# Reading a minibinder interface on an archaeal CBS domain protein

The target was a CBS domain-containing protein from Candidatus Woesearchaeota, and the binder was a 63-residue minibinder.

Target sequence: MHLEPEELKTIRKQLNLTQSGLAKLAGVSQSLIAKIEAKSIDPTYSKVKKIASALATQQSKGARKIGSVMTRKVIYVSPSDTIKTAIDRMKKDKISQMPVIKNGMSVGLISEAIILDAITRGKTPDCELRGIMHDAPPIVSFDAPLELATGMLKYCPLLLVVKDGQFVGVVTRTDILKGYG

Starting binder sequence: MSKYFKFNGGRVFPPSEPLADYVYDPPNQPKEAYEVSHKALKEINPEIAEEYEKLYQEYLKEQ

Structure prediction before any mutation:
Amino acid sequence: MHLEPEELKTIRKQLNLTQSGLAKLAGVSQSLIAKIEAKSIDPTYSKVKKIASALATQQSKGARKIGSVMTRKVIYVSPSDTIKTAIDRMKKDKISQMPVIKNGMSVGLISEAIILDAITRGKTPDCELRGIMHDAPPIVSFDAPLELATGMLKYCPLLLVVKDGQFVGVVTRTDILKGYG
Amino acid sequence: MSKYFKFNGGRVFPPSEPLADYVYDPPNQPKEAYEVSHKALKEINPEIAEEYEKLYQEYLKEQ
């Protein structure tokens, strides 16, 4: 058991919970919370577990989630689309990268940088994207903490977001930075 | 060995798995995507990162 009385009070106040509010969430009496914080009782393991679970749940609800910052529209191309189609799509929608999707599967990544490299290697606008695309981007949960996305985006330009078995959005560095200003 | 279900051509962990709150395995796990995911997971939850690595190694053995 690692929940100190001082820690309990501090965490409870940080979550803007009254002793009564925490007690309701944990399924324990308000007097138990008060006695623990006053150091006047040594709670059972069962009671500690209930209180710890309630605190963890509330802390998780307060954390920003990937779904709160993501772009909700997945603009994509297929591997049989051409470089020209990808350029036109990126211009139209004012984006710099897109997932490549086939039959509901994420199969690759295309970007302005990838296309520029292909052009310098002699590829023409009629070249299919399957011939130049990079590996598929990471896929993250809609409910994952935002810190996961910021960590991944250091190393890749785009993440796909899944909720309940469906692609529901993307996260880019721009999406993260829009919330910073 | 399979602790996941097929989903839109990819692998999905069941809701009871802690990983399901973080990442999904695509059907052909790209090494670079795995490495980016693992590195980021390790910084926020090392225990989940270890679980993810074990599942990735199992996936590699099944290839």

In the starting complex, the binder's first helix lay across a largely nonpolar target surface formed by Pro138, Leu148, Gly151, Met152 and Tyr155. A binder loop ran beside a target strand, with binder Tyr22 and Tyr24 making backbone hydrogen bonds to target Ser141 and Ile139, respectively. The binder's first strand reached target Val162 and Gly165.

Every structure and every effect on binding described here came from computational prediction, and none was measured. Each mutant was built from, and compared with, the best design up to that point, called the working design.

## 1. Ile44 to Arg

Binder Ile44, in the first helix, rested against target Leu148. With Arg in its place, the binder appeared in the prediction to underperform the working design, and the change was dropped.

The mutant could not be placed reliably on the target, so its contacts were unknown. A reasonable inference is that a long, charged side chain was a poor substitute for a compact hydrocarbon beside a leucine.

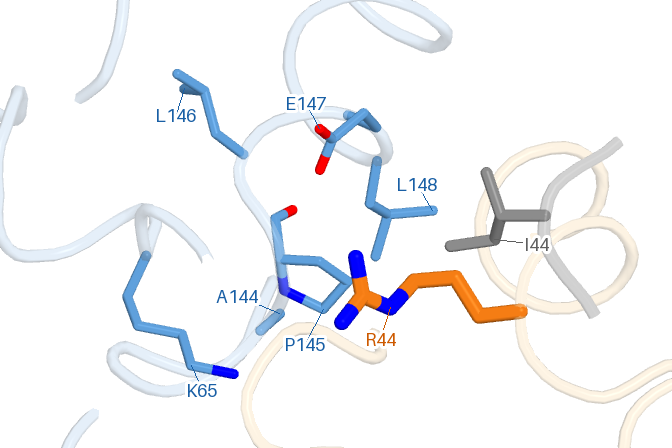
Ile44 to Arg near target Pro145, Glu147 and Leu148, overlaid on the earlier pose, with the old side chain gray, the new one orange and target residues blue. The close-ups each come from a single predicted structure, whose polar contacts are dashed; only those that persist from model to model count as bonds in the text.

## 2. Phe7 to Ile, Asp21 to Leu and Ala33 to Tyr

Binder Phe7, in the first strand, touched target Val162 and Gly165. The binder's loop residue Asp21 grazed target Ser141 and Asp143 through Pro145, while its helical Ala33 sat against target Pro138. After these changes the modelled interface was plausibly less stable, and none was kept.

Again no dependable pose emerged. Tyrosine may have been too large for the space against Pro138, but the three effects could not be separated.

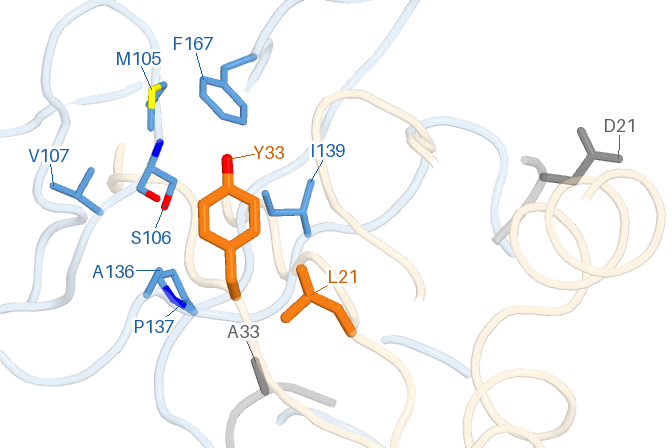
Ala33 to Tyr and Asp21 to Leu, overlaid on the earlier pose, with target Ala136, Pro137 and Ile139 among the residues drawn.

## 3. Asp21 to Glu, Tyr24 to Arg and Leu41 to Arg

Binder Asp21 made only glancing contacts. Binder Tyr24 paired with the backbone of target Ile139 and covered that residue and Val162, while binder Leu41 met target Leu148. The mutant was predicted to stick to the target worse than the working design and was set aside.

Its placement was also uncertain. Both arginines brought charge to positions facing hydrocarbon, which probably cost more than lengthening Asp21.

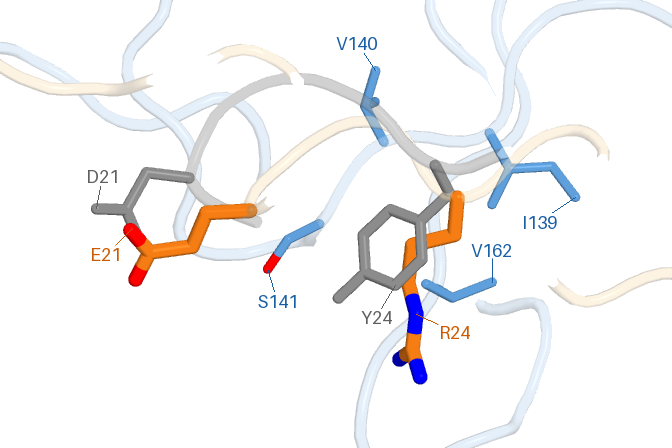
Tyr24 to Arg and Asp21 to Glu, with target Ile139, Val140, Ser141 and Val162.

## 4. Tyr24 to Phe, Pro30 to Ser and Glu32 to Phe

Binder Tyr24 lay along the target strand, and binder Pro30, in a loop, touched target Asp135 and Ala136. Binder Glu32, in the first helix, held its negative charge near that same Asp135. The computed outcome for engagement of the target was an improvement, and this mutant became the working design.

Binder Phe24 contacted target Ile139, Val140, Ser141 and Val162, though without the backbone bond. Binder Ser30 hydrogen-bonded to the backbone of target Ala136, and binder Phe32 settled against target Asp135 and Cys156. Trading charge repulsion for aromatic contact is an attractive explanation, although no change was tested alone.

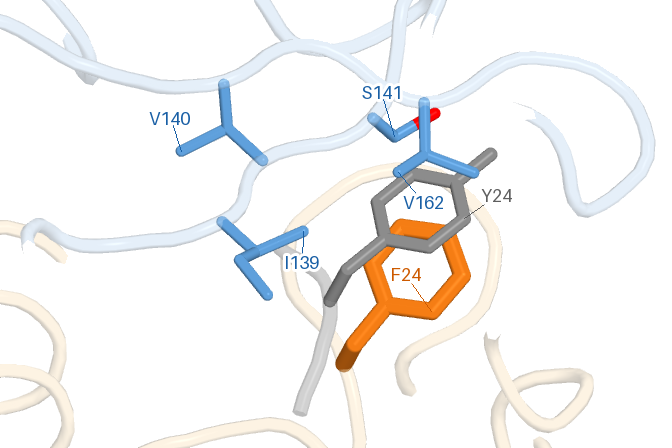
Tyr24 to Phe beside target Ile139, Val140, Ser141 and Val162, with the old binder overlaid on the new pose.

## 5. Gln29 to Gly, Phe32 to His and Val36 to Met

Binder Gln29, in a loop, touched target Pro138 and Ile139 and hydrogen-bonded to the latter's backbone. In the binder helix, Phe32 met target Asp135 and Cys156, and Val36 met target Pro138, Met152 and Tyr155. Carrying these changes, the binder formed a far weaker predicted interaction than the working design, so they were discarded.

Binder Gly29 made no lasting contact, and His32 only brushed target Asp135. Binder Met36 kept target Pro138 and Tyr155 but exchanged Met152 for Cys156. The combined losses around the start of the helix probably explained the decline.

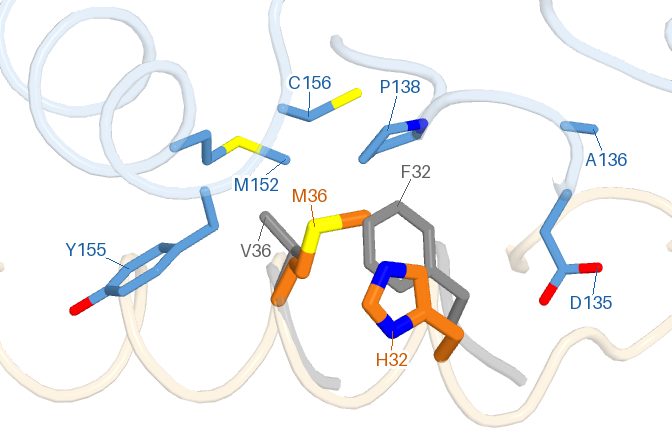
Val36 to Met and Phe32 to His, with target Asp135, Pro138, Met152, Tyr155 and Cys156.

## 6. Asp25 to Ile

Binder Asp25 sat in the loop and had no consistent contact with the target. For the Ile variant, predicted binding probably improved, and it became the working design.

Ile25 made no consistent contact either, but its neighbours adjusted. Binder Phe24 regained the backbone bond to target Ile139, binder Pro26 reached Ile139 too, and binder Asn28 reached target Met105. Some contacts disappeared, including binder Gln29's hydrogen bond. Isoleucine favors an extended backbone, so it may have helped the loop lie along the target strand.

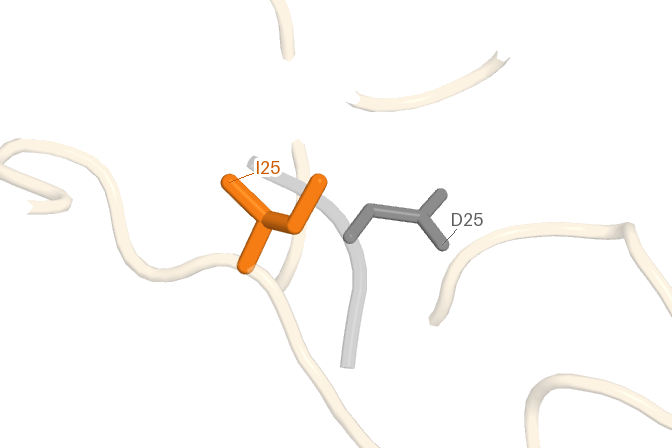
Asp25 to Ile, with no target residue near enough to draw.

## 7. Phe7 to Trp and Ser37 to Ala

Binder Phe7 now touched target Val162 and Phe167, and binder Ser37, in the helix, skimmed target Pro138 and Met152. With both changes in place, the binder appeared to roughly match the working design in predicted binding. Neither was adopted here.

The binder took a different pose, in which Trp7 had no stable partner and Ala37 just reached target Met152. These contacts did not explain the even result.

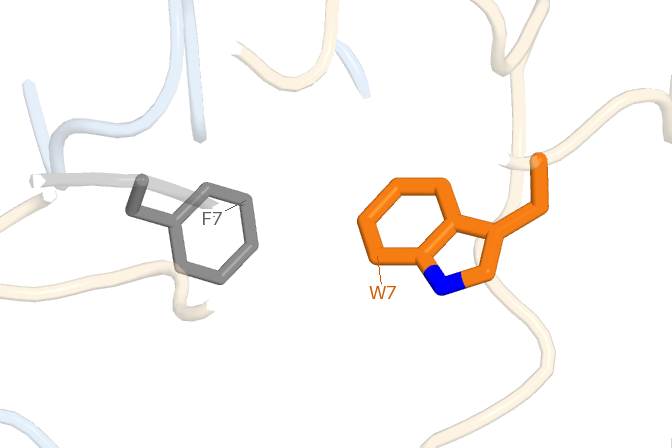
Phe7 to Trp, with the old binder overlaid on the new pose and no target residue near enough to draw.

## 8. Asn28 to Leu

Binder Asn28, in the loop, lay against target Met105 and hydrogen-bonded to the backbone of target Ser106. After the change the modelled interface was plausibly less stable, so Asn28 stayed.

Leu28 held no steady contact, and binder Phe24 lost its backbone bond to target Ile139. A new salt bridge from binder Glu43 to target Lys154 evidently did not compensate. Leucine resembles asparagine in size but has no side-chain hydrogen-bonding group, suggesting that the amide helped anchor the loop.

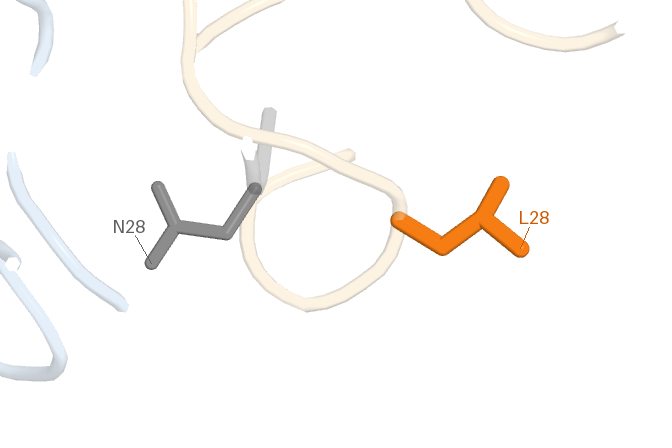
Asn28 to Leu, with the old binder overlaid on the new pose and no target residue close enough to show.

## 9. Asn8 to Leu and Phe24 to Tyr

Binder Asn8, in a loop, touched target Asn103 and hydrogen-bonded to its backbone. Binder Phe24 spanned target Ile139 through Ser141 and Val162. The mutant was predicted to stick about as well as the working design, which was retained.

Binder Leu8 lightly contacted target Gly104, Met105, Val162 and Phe167. Binder Tyr24 kept the backbone bond and most of the ring's contacts, losing target Val140. Either aromatic ring therefore seemed acceptable, and the Asn8 bond seemed dispensable, unless the two effects cancelled.

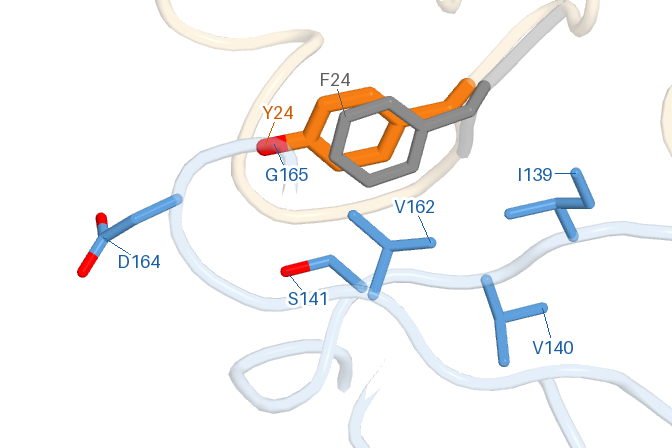
Phe24 to Tyr, with target Ile139, Val140, Ser141 and Val162 among the residues drawn.

## 10. Phe7 to Trp and Pro18 to Lys

Binder Phe7 contacted target Val162 and Phe167, whereas binder Pro18, in a loop, had no regular partner. The computed effect on target engagement was an improvement, and both changes entered the working design.

Binder Trp7 lay against target Phe167, and Lys18 remained without a partner. Farther away, binder Asn45 and Glu47 gained hydrogen bonds to target Ser53, and Asn45 also met target Ala56. This broader footprint may account for the gain. Trp7 had brought no advantage alongside Ala37, so it could not be credited alone.

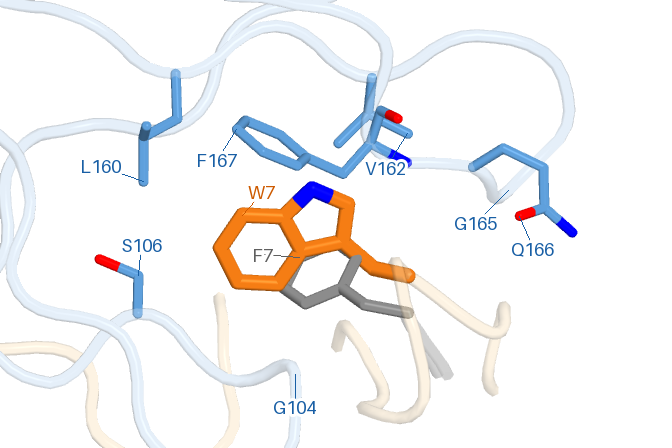
Phe7 to Trp near target Val162, Gly165 and Phe167, with the old binder overlaid on the new pose.

## 11. Phe5 to Thr, Trp7 to Tyr and Asp21 to Asn

In the binder's first strand, Phe5 touched target Gly165 and Trp7 touched target Phe167. Binder Asp21 made a backbone bond to target Ala144 while lying near the like-charged target Asp143. Carrying these changes, the binder formed a predicted interaction that roughly matched that of the working design, and they were not taken forward.

Binder Thr5 lost contact, but Tyr7 reached target Met105, Gly165 and Phe167 and made a backbone bond to Gly165. Binder Asn21 preserved its backbone bond without the repulsion. Gains and losses may have balanced.

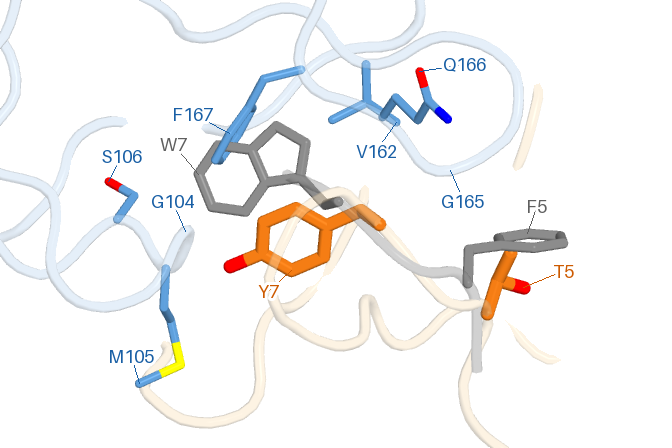
Trp7 to Tyr and Phe5 to Thr, with target Met105, Val162, Gly165 and Phe167.

## 12. Leu41 to Met and Glu50 to Asp

Binder Leu41 leaned on target Leu148, and binder Glu50, in the second helix, formed a salt bridge with target Lys49. For this variant, predicted binding probably deteriorated, and both changes were rejected.

Binder Met41 still touched target Leu148, but Asp50 lost the salt bridge. Aspartate is one methylene shorter than glutamate and likely could not reach, although the more flexible methionine may also have contributed.

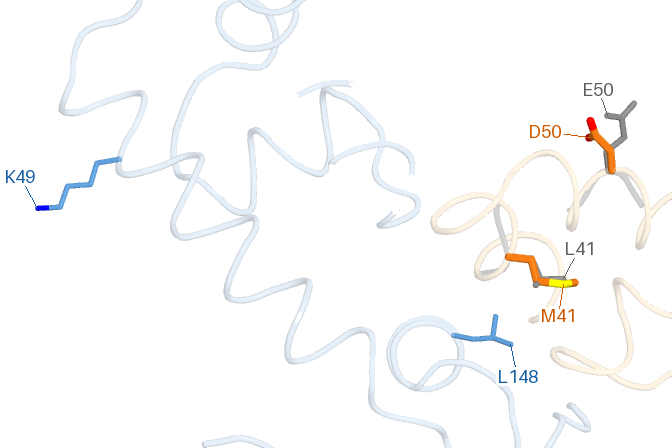
Leu41 to Met and Glu50 to Asp, with target Leu148 and Lys49.

## 13. Ser30 to Lys and Ile44 to Lys

Binder Ser30 now touched target Asp135, and binder Ile44 touched target Glu147 and Leu148. With both lysines in place, the binder appeared to underperform the working design in the prediction, so neither was kept.

Despite the nearby acids, neither lysine formed a salt bridge. Binder Lys30 still touched target Asp135, while Lys44 left target Leu148 and only grazed Glu147. Binder Asn45 and Glu47 also lost their bonds to target Ser53. Together with the Arg44 mutant, this suggested that position 44 needed nonpolar contact more than a complementary charge.

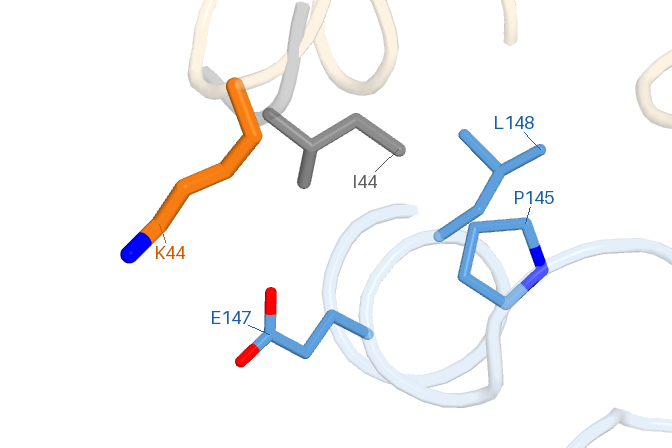
Ile44 to Lys, with target Pro145, Glu147 and Leu148.

## 14. Phe24 to Tyr, Phe32 to Tyr and Ser37 to Trp

Binder Phe24 lay along the target strand, Phe32 touched target Cys156, and Ser37 was in marginal contact with target Pro138 and Met152. After these changes the modelled interface was plausibly much less stable, and the working design stood.

Binder Trp37 reached target Val140, Leu148 and Met152, and Tyr32 touched target Asp135 and Cys156. However, the pose shifted, and binder residues 20, 21 and 24 lost their backbone bonds to target Ser141, Ala144 and Ile139, respectively. Since Tyr24 had been tolerated earlier, the bulky tryptophan was the likeliest cause, perhaps wedging the partners apart.

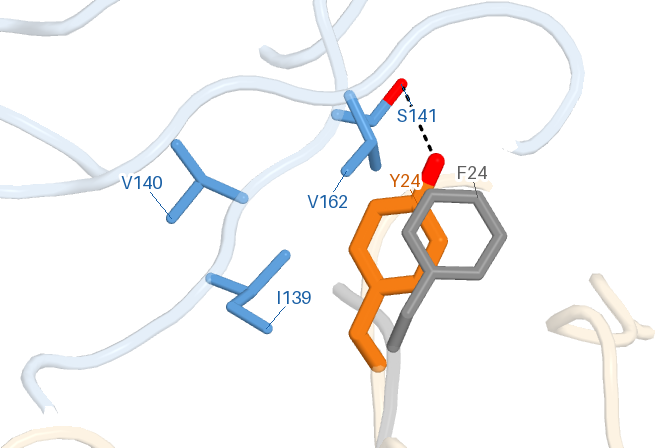
Phe24 to Tyr, with target Ile139, Val140, Ser141 and Val162.

## 15. Ser30 to Tyr and Val36 to Ile

Binder Ser30 sat against target Asp135, and binder Val36 against target Pro138, Met152 and Tyr155. The mutant was predicted to stick far worse than the working design and was not kept.

Binder Ile36 retained the same partners, but Tyr30 had no persistent contact, and binder Asn28 lost its bond to target Ser106. Binder Arg11 and Val12 gained contacts around target Val162, Asp164 and Gly165. Tyrosine may have disturbed the loop, or isoleucine may have crowded the helix, but the contacts did not fully explain so large a decline.

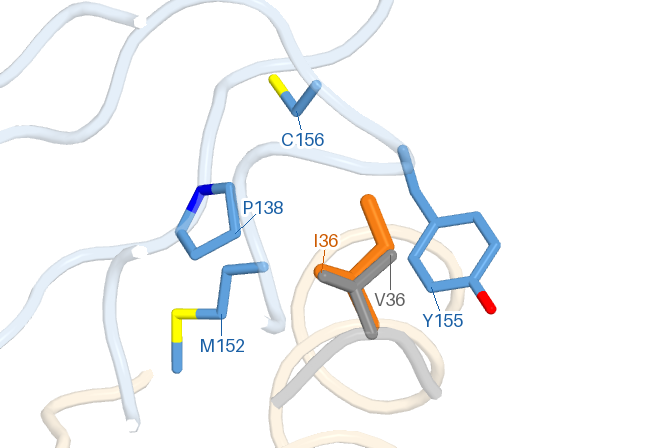
Val36 to Ile, with target Pro138, Met152, Tyr155 and Cys156.

## The resulting design

The best design overall was mutant 10, which was predicted to bind far better than the starting binder and had a confidently modelled interface. It carried Phe7 to Trp, Pro18 to Lys, Tyr24 to Phe, Asp25 to Ile, Pro30 to Ser and Glu32 to Phe.

Final binder sequence: MSKYFKWNGGRVFPPSEKLADYVFIPPNQSKFAYEVSHKALKEINPEIAEEYEKLYQEYLKEQ

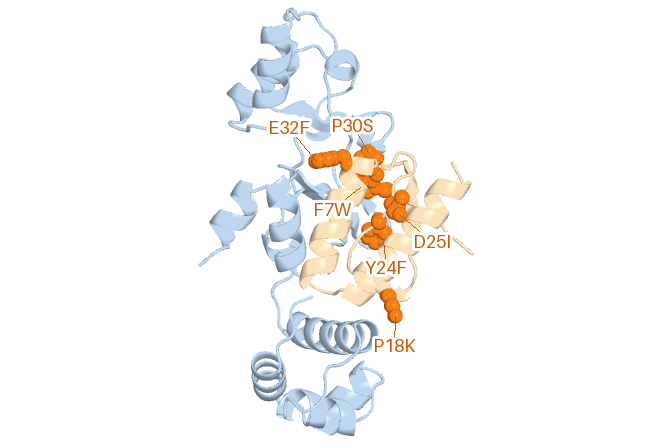
The whole final complex, with the target pale blue, the binder pale orange and side chains that differ from the start as orange spheres.

## What this target wants from a binder

The predictions favored a binder loop held along the target strand by backbone hydrogen bonds from positions 20, 21, 22 and 24. That loop did best with an aromatic ring at 24 over target Ile139 and Val162, Ile rather than Asp at 25, and Asn at 28 to bond with target Ser106.

On the binder's first helix, they favored a nonpolar face, with Phe32 near target Cys156, Val36 against target Pro138, Met152 and Tyr155, and Leu41 and Ile44 against target Leu148. At the edges, the best design had an aromatic residue at binder position 7 beside target Phe167, polar Asn45 and Glu47 facing target Ser53, and Glu50 long enough to reach target Lys49.

The predictions disfavored positive charge at binder position 44 and loss of the amide at 28. Other warnings were less certain because the changes came in groups: Arg at 24 or 41, an acid at 32 beside target Asp135, and larger side chains at 30, 33, 36 or 37. Overall, they favored a close-fitting helix that left the loop's hydrogen bonds intact.